Researcher: A lone tyrosine stands among the aliphatic and polar side chains of a helical site on our target, a peptidylprolyl isomerase from Bacillota, or possibly one domain of it.

The target sequence is: MAKERLQAYYQAELAVLSGQEYRIGTRTLRRADLSEIRKAISELERQVQQLENQAAGNRSARARRIVIRDL

The starting binder, a nanobody, is: AVQLQASGGGFVQPGGSLRLSCAASGFTLSRYSTGWFRQAPGKEREFVSYITRIIGTTYYADSVKGRFTISRDNSKNTVYLQMNSLRAEDTATYYCAKAEYPGGGFLPGEVDYWGQGTQVTVSS

The two are predicted to dock like this:
């Protein structure tokens, strides 16, 4: 799930900044992977925010704010 | 200009409670990870708690888990630290800090800006 993956990457960031390594799936992440870790975090943050908007029934941000353009 | 204004410190008896506030100006607080460090005399500055940018995931040092709660009010551009069940070892100057990157890397070297400290003293 996106939230669980996000938490794993948060832990990876902490570990590598602390000089440790962290395993996600079959990958062992190290300090040299920091930019990849932060990129994954940003992507997962976007996904989680999207899911929370949908799950909270707060779909008004999308359905009621639709700006219709003739194409 | 970026500013972080910490307040709410004071004197309290063991077992008591305080709520610290960190009001931000010059930037949107939810775009950055924000949190608290503390420093007792003669000790190094240590991590207490932080809340990640955007989605607001919270993290705590083991020494404060279950007693402290961090929260963010985006409408007031303010982060709070609710401190319950205070102990003498919680006595310190508490600093609010921000960093661009979220996640578990809220270490002193990752901090973009340190606020002024607020003193918390727990004594009988």
């Amino acid at each position: 799930m996106a939230k669980e993956r996000l938490q794993a990457y948060y832990q990876a960031e902490l570990a590598v900044l602390s000089g440790q390594e962290y395993r996600i799936g079959t990958r062992t992440l190290r300090r040299a992977d920091l930019s990849e870790i932060r990129k994954a975090i940003s992507e997962l943050e976007r996904q989680v925010q999207q899911l929370e908007n949908q799950a909270a029934g707060n779909r008004s941000a999308r359905a009621r704010r639709i700006v219709i353009r003739d194409l | 200009a970026v500013q972080l204004q910490a307040s709410g410190g004071g004197f309290v008896q063991p077992g008591g409670s305080l709520r610290l506030s960190c009001a931000a100006s010059g930037f949107t607080l939810s775009r950055y990870s924000t949190g608290w460090f503390r420093q007792a005399p003669g000790k190094e500055r240590e991590f207490v708690s932080y809340i990640t940018r955007i989605i607001g995931t919270t993290y705590y040092a083991d020494s404060v888990k279950g007693r402290f709660t961090i929260s963010r009010d985006n409408s007031k551009n303010t982060v709070y630290l609710q401190m319950n069940s205070l102990r003498a070892e919680d006595t310190a100057t508490y600093y609010c800090a921000k960093a661009e990157y979220p996640g578990g890397g809220f270490l002193p070297g990752e901090v973009d800006y340190w606020g002024q400290g607020t003193q918390v003293t727990v004594s009988s």

Modeller: Every structure and outcome here is computed, and none comes from measurement. Numbering runs sequentially along each chain, not by an antibody scheme, and all mutations are in the binder.

Researcher: What do Ile55Thr in the CDR2 loop and Gly103Tyr in CDR3 do?

Modeller: Together they are predicted to weaken binding, so the starting design remains the reference, our best so far. Neither design is placed reliably on the target, so contacts cannot say why.

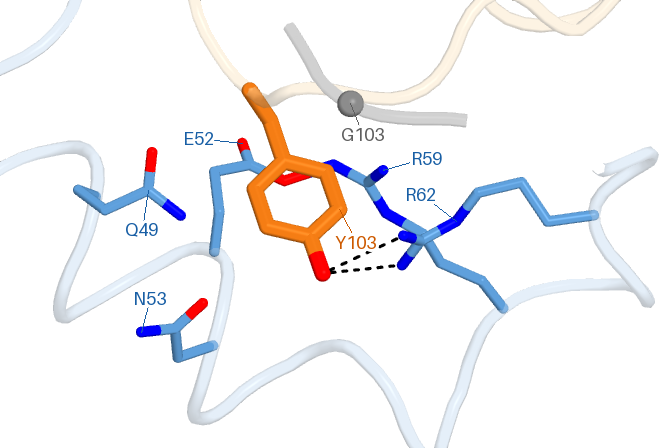
Gly103Tyr near target Gln49, Glu52 and Asn53, with the old binder overlaid on the new pose, the old residue gray, the new orange and the target blue. Throughout, dashed lines are the polar contacts of just the one model drawn; the description keeps to bonds found in a majority of the models.

Researcher: And Tyr101Phe, Pro102Asn and Gly105Glu, all in CDR3?

Modeller: This variant is predicted to impair binding. It removes a hydroxyl, frees a constrained backbone position and adds a charge, but its placement is also uncertain.

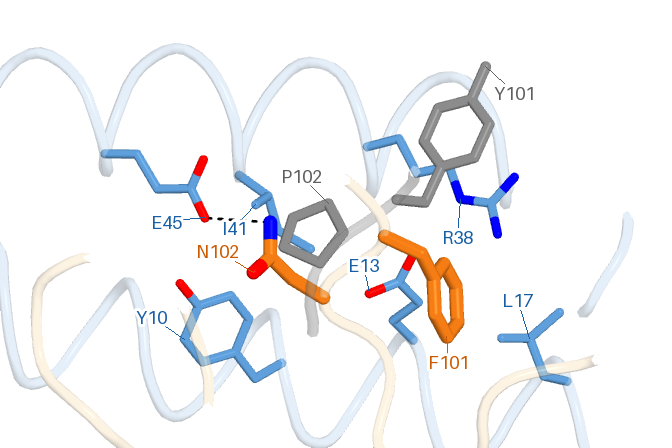
Pro102Asn and Tyr101Phe with target Tyr10, Arg38 and Ile41.

Researcher: What about Thr57Ala alone?

Modeller: Predicted binding is essentially unchanged, and the reference stays. Trimming this CDR2 side chain leaves the binding mode unresolved.

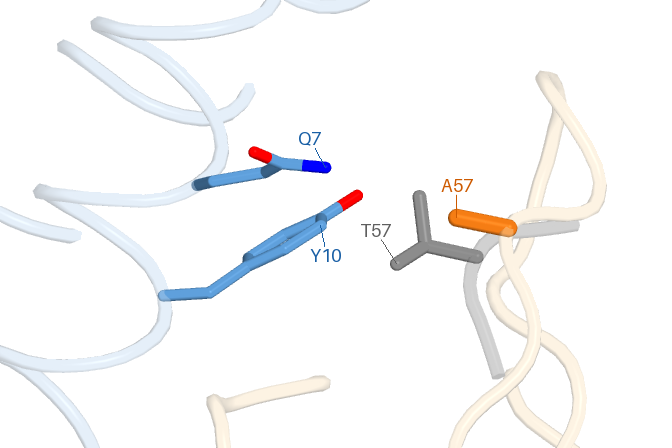
Thr57Ala with target Gln7 and Tyr10.

Researcher: Arg53Lys with Ile55Ala, in the same loop?

Modeller: The pair is predicted to diminish binding. The positive charge survives and a hydrophobic side chain shrinks, but there is no dependable interface to interpret.

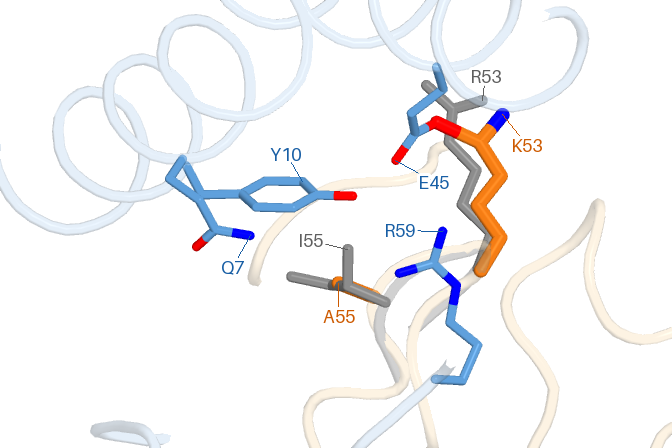
Ile55Ala and Arg53Lys near target Tyr10 and Glu45, with the old binder overlaid on the new pose.

Researcher: How do Gly104Tyr, Gly105Arg and Leu107Arg fare?

Modeller: They are predicted to weaken binding. CDR3 trades flexibility for bulk and positive charge, still without a trustworthy position on the target.

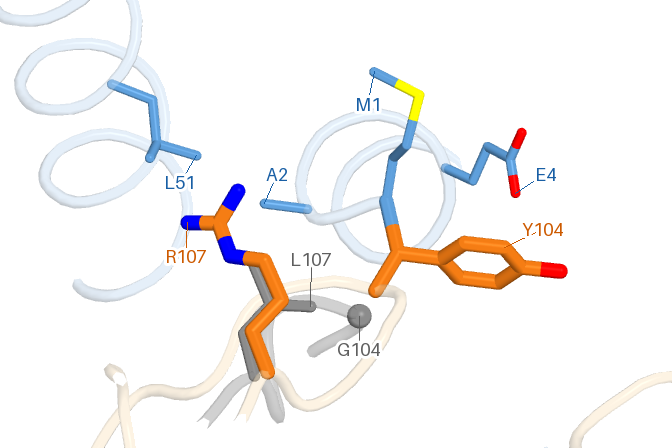
Gly104Tyr and Leu107Arg near target Met1, Glu4 and Leu51, with the old binder overlaid on the new pose.

Researcher: Suppose Gly103Tyr comes with Glu110Leu.

Modeller: That is predicted to impair binding. Both variants with Tyr103 fall behind, but each carries another mutation, so the tyrosine cannot be singled out.

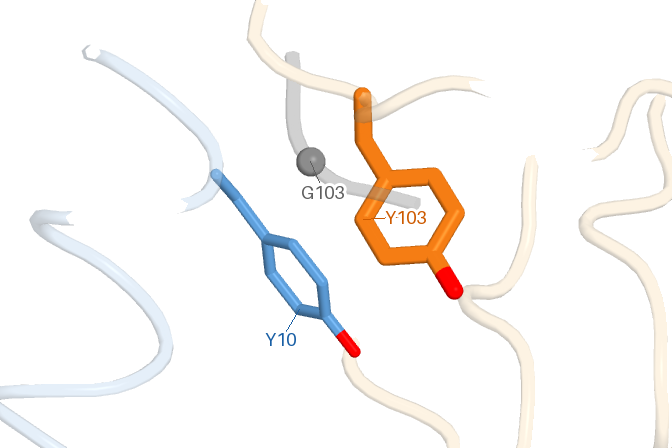
Gly103Tyr near target Tyr10, with the old binder overlaid on the new pose.

Researcher: And Glu110Phe by itself?

Modeller: It is predicted to diminish binding. The CDR3 acid may be useful, although no reliable contacts support that inference in this background.

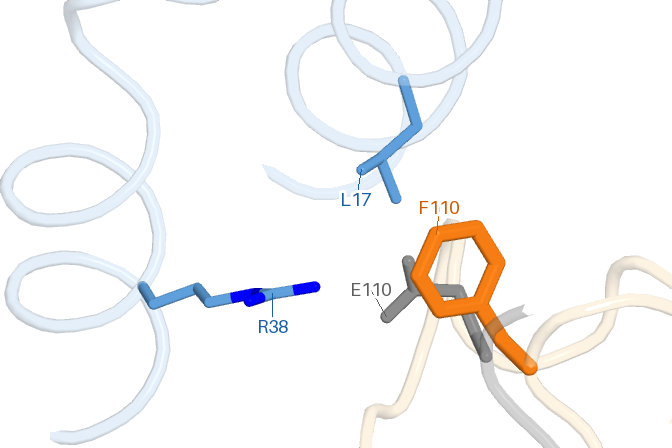
Glu110Phe with target Leu17 and Arg38.

Researcher: What of Ile54Thr in CDR2 with Tyr101Gln in CDR3?

Modeller: These more polar replacements are predicted to weaken binding. Lost hydrophobic surface could matter, but the docking is too uncertain to tell.

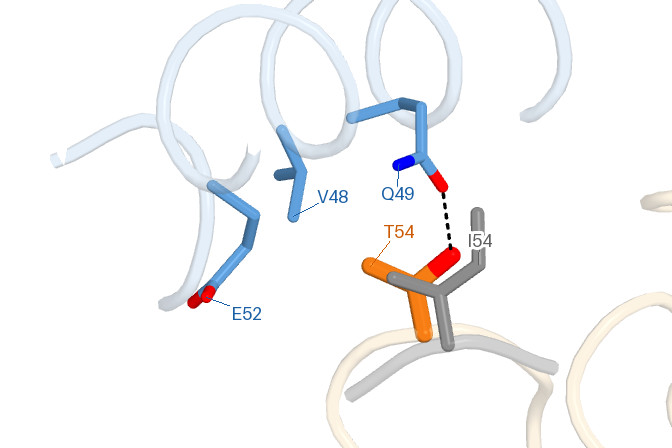
Ile54Thr near target Val48, Gln49 and Glu52, with the old binder overlaid on the new pose.

Researcher: And Ile55Val with Tyr101Trp?

Modeller: This pair is predicted to strengthen binding greatly, and the variant becomes the reference. A defined interface emerges: binder Val55 rests against target Leu6 and Val48, while binder Trp101 lies against target Arg38 and Ile41. Compact valine plausibly fits the aliphatic patch, and a broad indole can cover both arginine and isoleucine. Neither mutation can claim the gain alone.

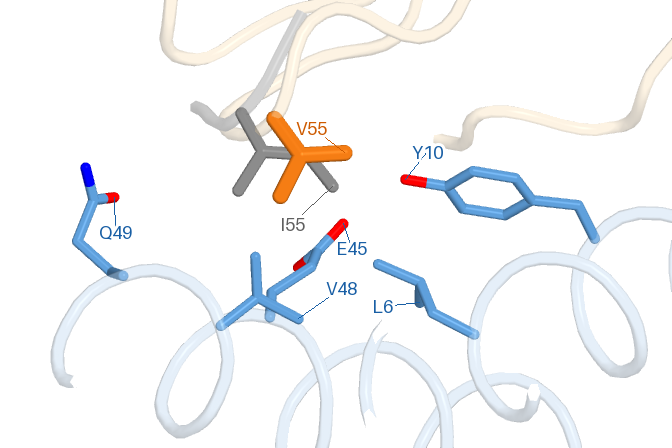
Ile55Val with target Leu6, Tyr10, Glu45 and Val48.

Researcher: From there, what do Arg53His, Gly104Met and Leu107Ser do?

Modeller: They are predicted to impair binding severely. In the reference, binder Arg53 hydrogen-bonds to target Ser42 and forms a salt bridge with target Glu45. Binder Leu107 meets target Leu17, while Gly104 has no consistent partner. The variant loses its defined placement, perhaps because polar and hydrophobic anchors go together.

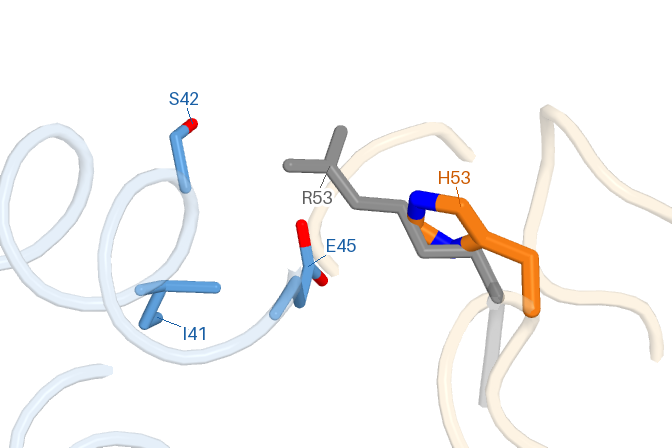
Arg53His near target Ile41, Ser42 and Glu45, with the variant overlaid on the earlier pose.

Researcher: How about Tyr59Trp and Glu110Asp?

Modeller: The combination is predicted to diminish binding. In CDR2, Trp59 keeps the tyrosine's contact with target Tyr10 and adds target Gln11. However, binder Glu110 leans on target Leu17 and pairs with target Arg38, whereas Asp110 only grazes the leucine and loses the salt bridge. Aspartate may be too short, though its effect is not isolated.

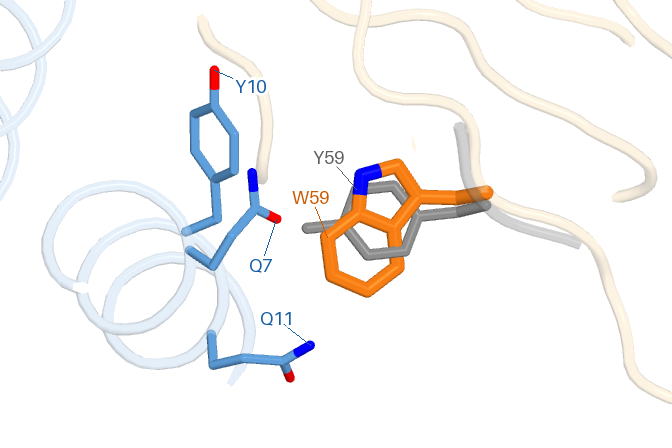
Tyr59Trp with target Gln7, Tyr10 and Gln11.

Researcher: What does Arg53His do alone?

Modeller: It is predicted to weaken binding sharply. This mutation suffices to make the placement uncertain. Histidine is shorter and mostly neutral, so it probably cannot replace arginine's links to target Ser42 and Glu45.

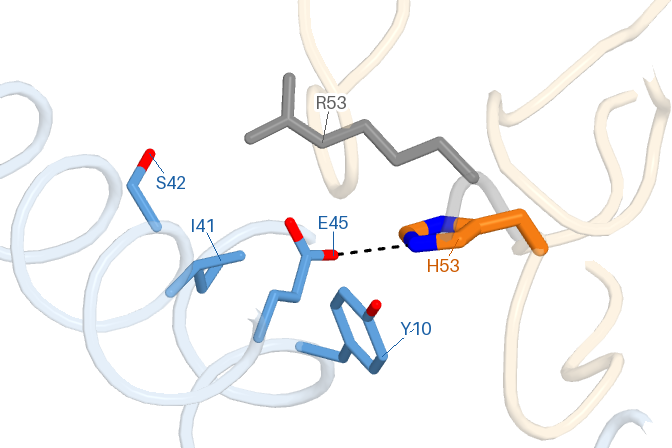
Arg53His with target Tyr10, Ile41, Ser42 and Glu45.

Researcher: And Tyr59Thr with Gly105Tyr?

Modeller: They are predicted to impair binding greatly, leaving no reliable binding mode. Threonine removes the binder ring that lies against target Tyr10, and tyrosine adds bulk where Gly105 has no lasting target contact. Either could be responsible.

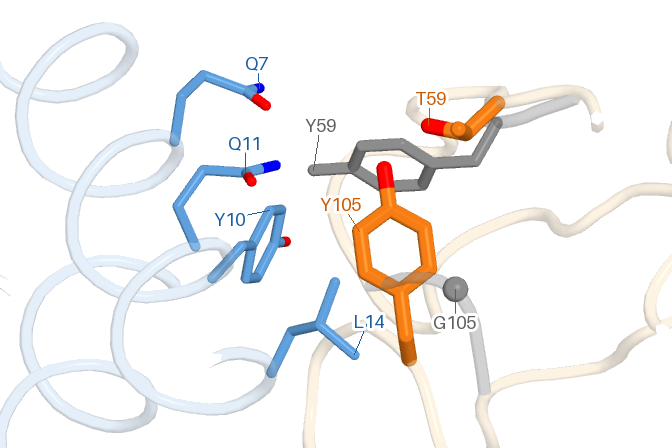
Gly105Tyr and Tyr59Thr near target Tyr10, Gln11 and Leu14, with the variant overlaid on the earlier pose.

Researcher: What happens with Phe106Arg in CDR3?

Modeller: It is predicted to boost binding substantially and joins the reference. The phenylalanine only brushes target Leu14, whereas arginine settles against it. Its flexible hydrocarbon stem may reach the leucine better than a rigid ring, leaving the charge in water. No salt bridge appears for it, and the contact change may not explain so large a gain.

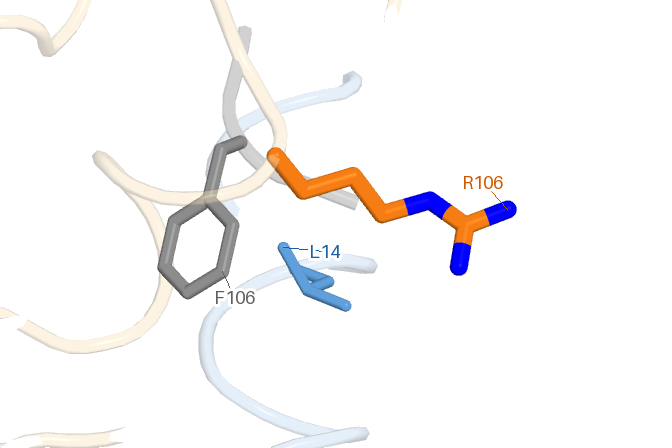
Phe106Arg with target Leu14.

Researcher: What about Ile54Val, Thr57Ala and Gly103Ala together?

Modeller: They are predicted to improve binding, and all three enter the reference. Binder Ala103 keeps glycine's backbone hydrogen bond to target Glu13 and adds packing against that residue. Binder Val54 retains isoleucine's contact with target Glu45 but loses Gln49, and Ala57 only skims target Tyr10, which threonine met more fully. The added methyl at 103 may help, but the credit belongs to the set.

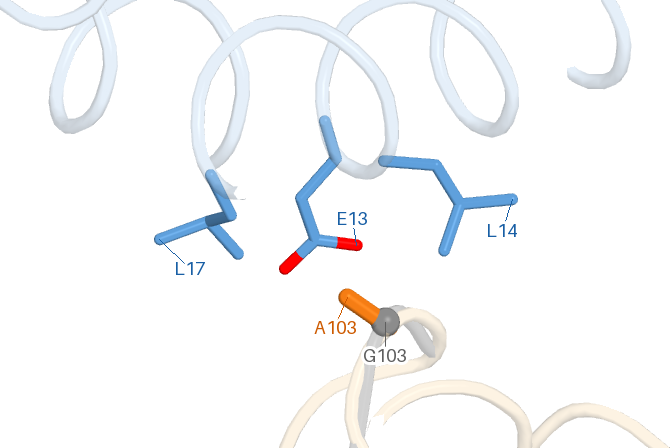
Gly103Ala with target Glu13, Leu14 and Leu17.

Researcher: And Val55Ala with Trp101Tyr?

Modeller: That variant is predicted to diminish binding drastically. Binder Val55 contacts target Leu6, Glu45 and Val48, while alanine scarcely reaches Val48. Binder Tyr101 keeps tryptophan's contact with target Arg38 but loses Ile41. The hydrogen bond from binder Thr52 to target Tyr10 also disappears, suggesting that underfilling these positions disturbs the wider interface.

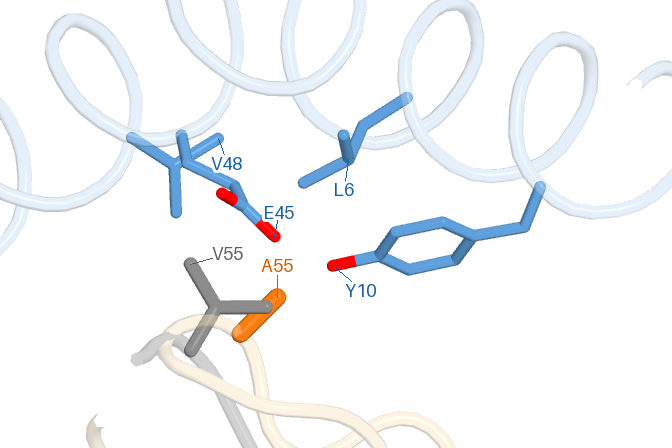
Val55Ala with target Leu6, Tyr10, Glu45 and Val48.

Researcher: Which design is best overall?

Modeller: The one carrying Ile54Val, Ile55Val, Thr57Ala, Tyr101Trp, Gly103Ala and Phe106Arg. Together these are predicted to strengthen binding greatly over the start, with a confidently modelled interface.

Its sequence is: AVQLQASGGGFVQPGGSLRLSCAASGFTLSRYSTGWFRQAPGKEREFVSYITRVVGATYYADSVKGRFTISRDNSKNTVYLQMNSLRAEDTATYYCAKAEWPAGGRLPGEVDYWGQGTQVTVSS

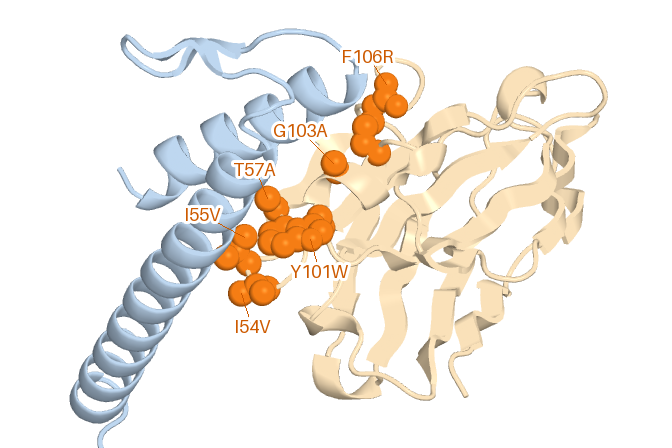
The whole final complex, with the target pale blue, the binder pale orange and side chains that differ from the start as orange spheres.

Researcher: So what does this target want from a binder?

Modeller: The predictions favor close packing along its helices, supported by long charged side chains. In CDR2, that means Arg53 for target Ser42 and Glu45, a compact branched Val55 for target Leu6 and Val48, and hydrogen-bonding Thr52 and aromatic Tyr59 around target Tyr10.

In CDR3, they favor a broad Trp101 across target Arg38 and Ile41, Pro102 against target Tyr10 and Ile41, and a small Ala103 at target Glu13. Binder Arg106 and Leu107 cover target Leu14, Leu107 also meets target Leu17, and Glu110 reaches target Arg38.

They argue most directly against histidine at 53. From combined mutations, they also discourage shrinking 55 and 101 together, shortening the acid at 110, removing the ring at 59, and putting bulky side chains at 103 to 105.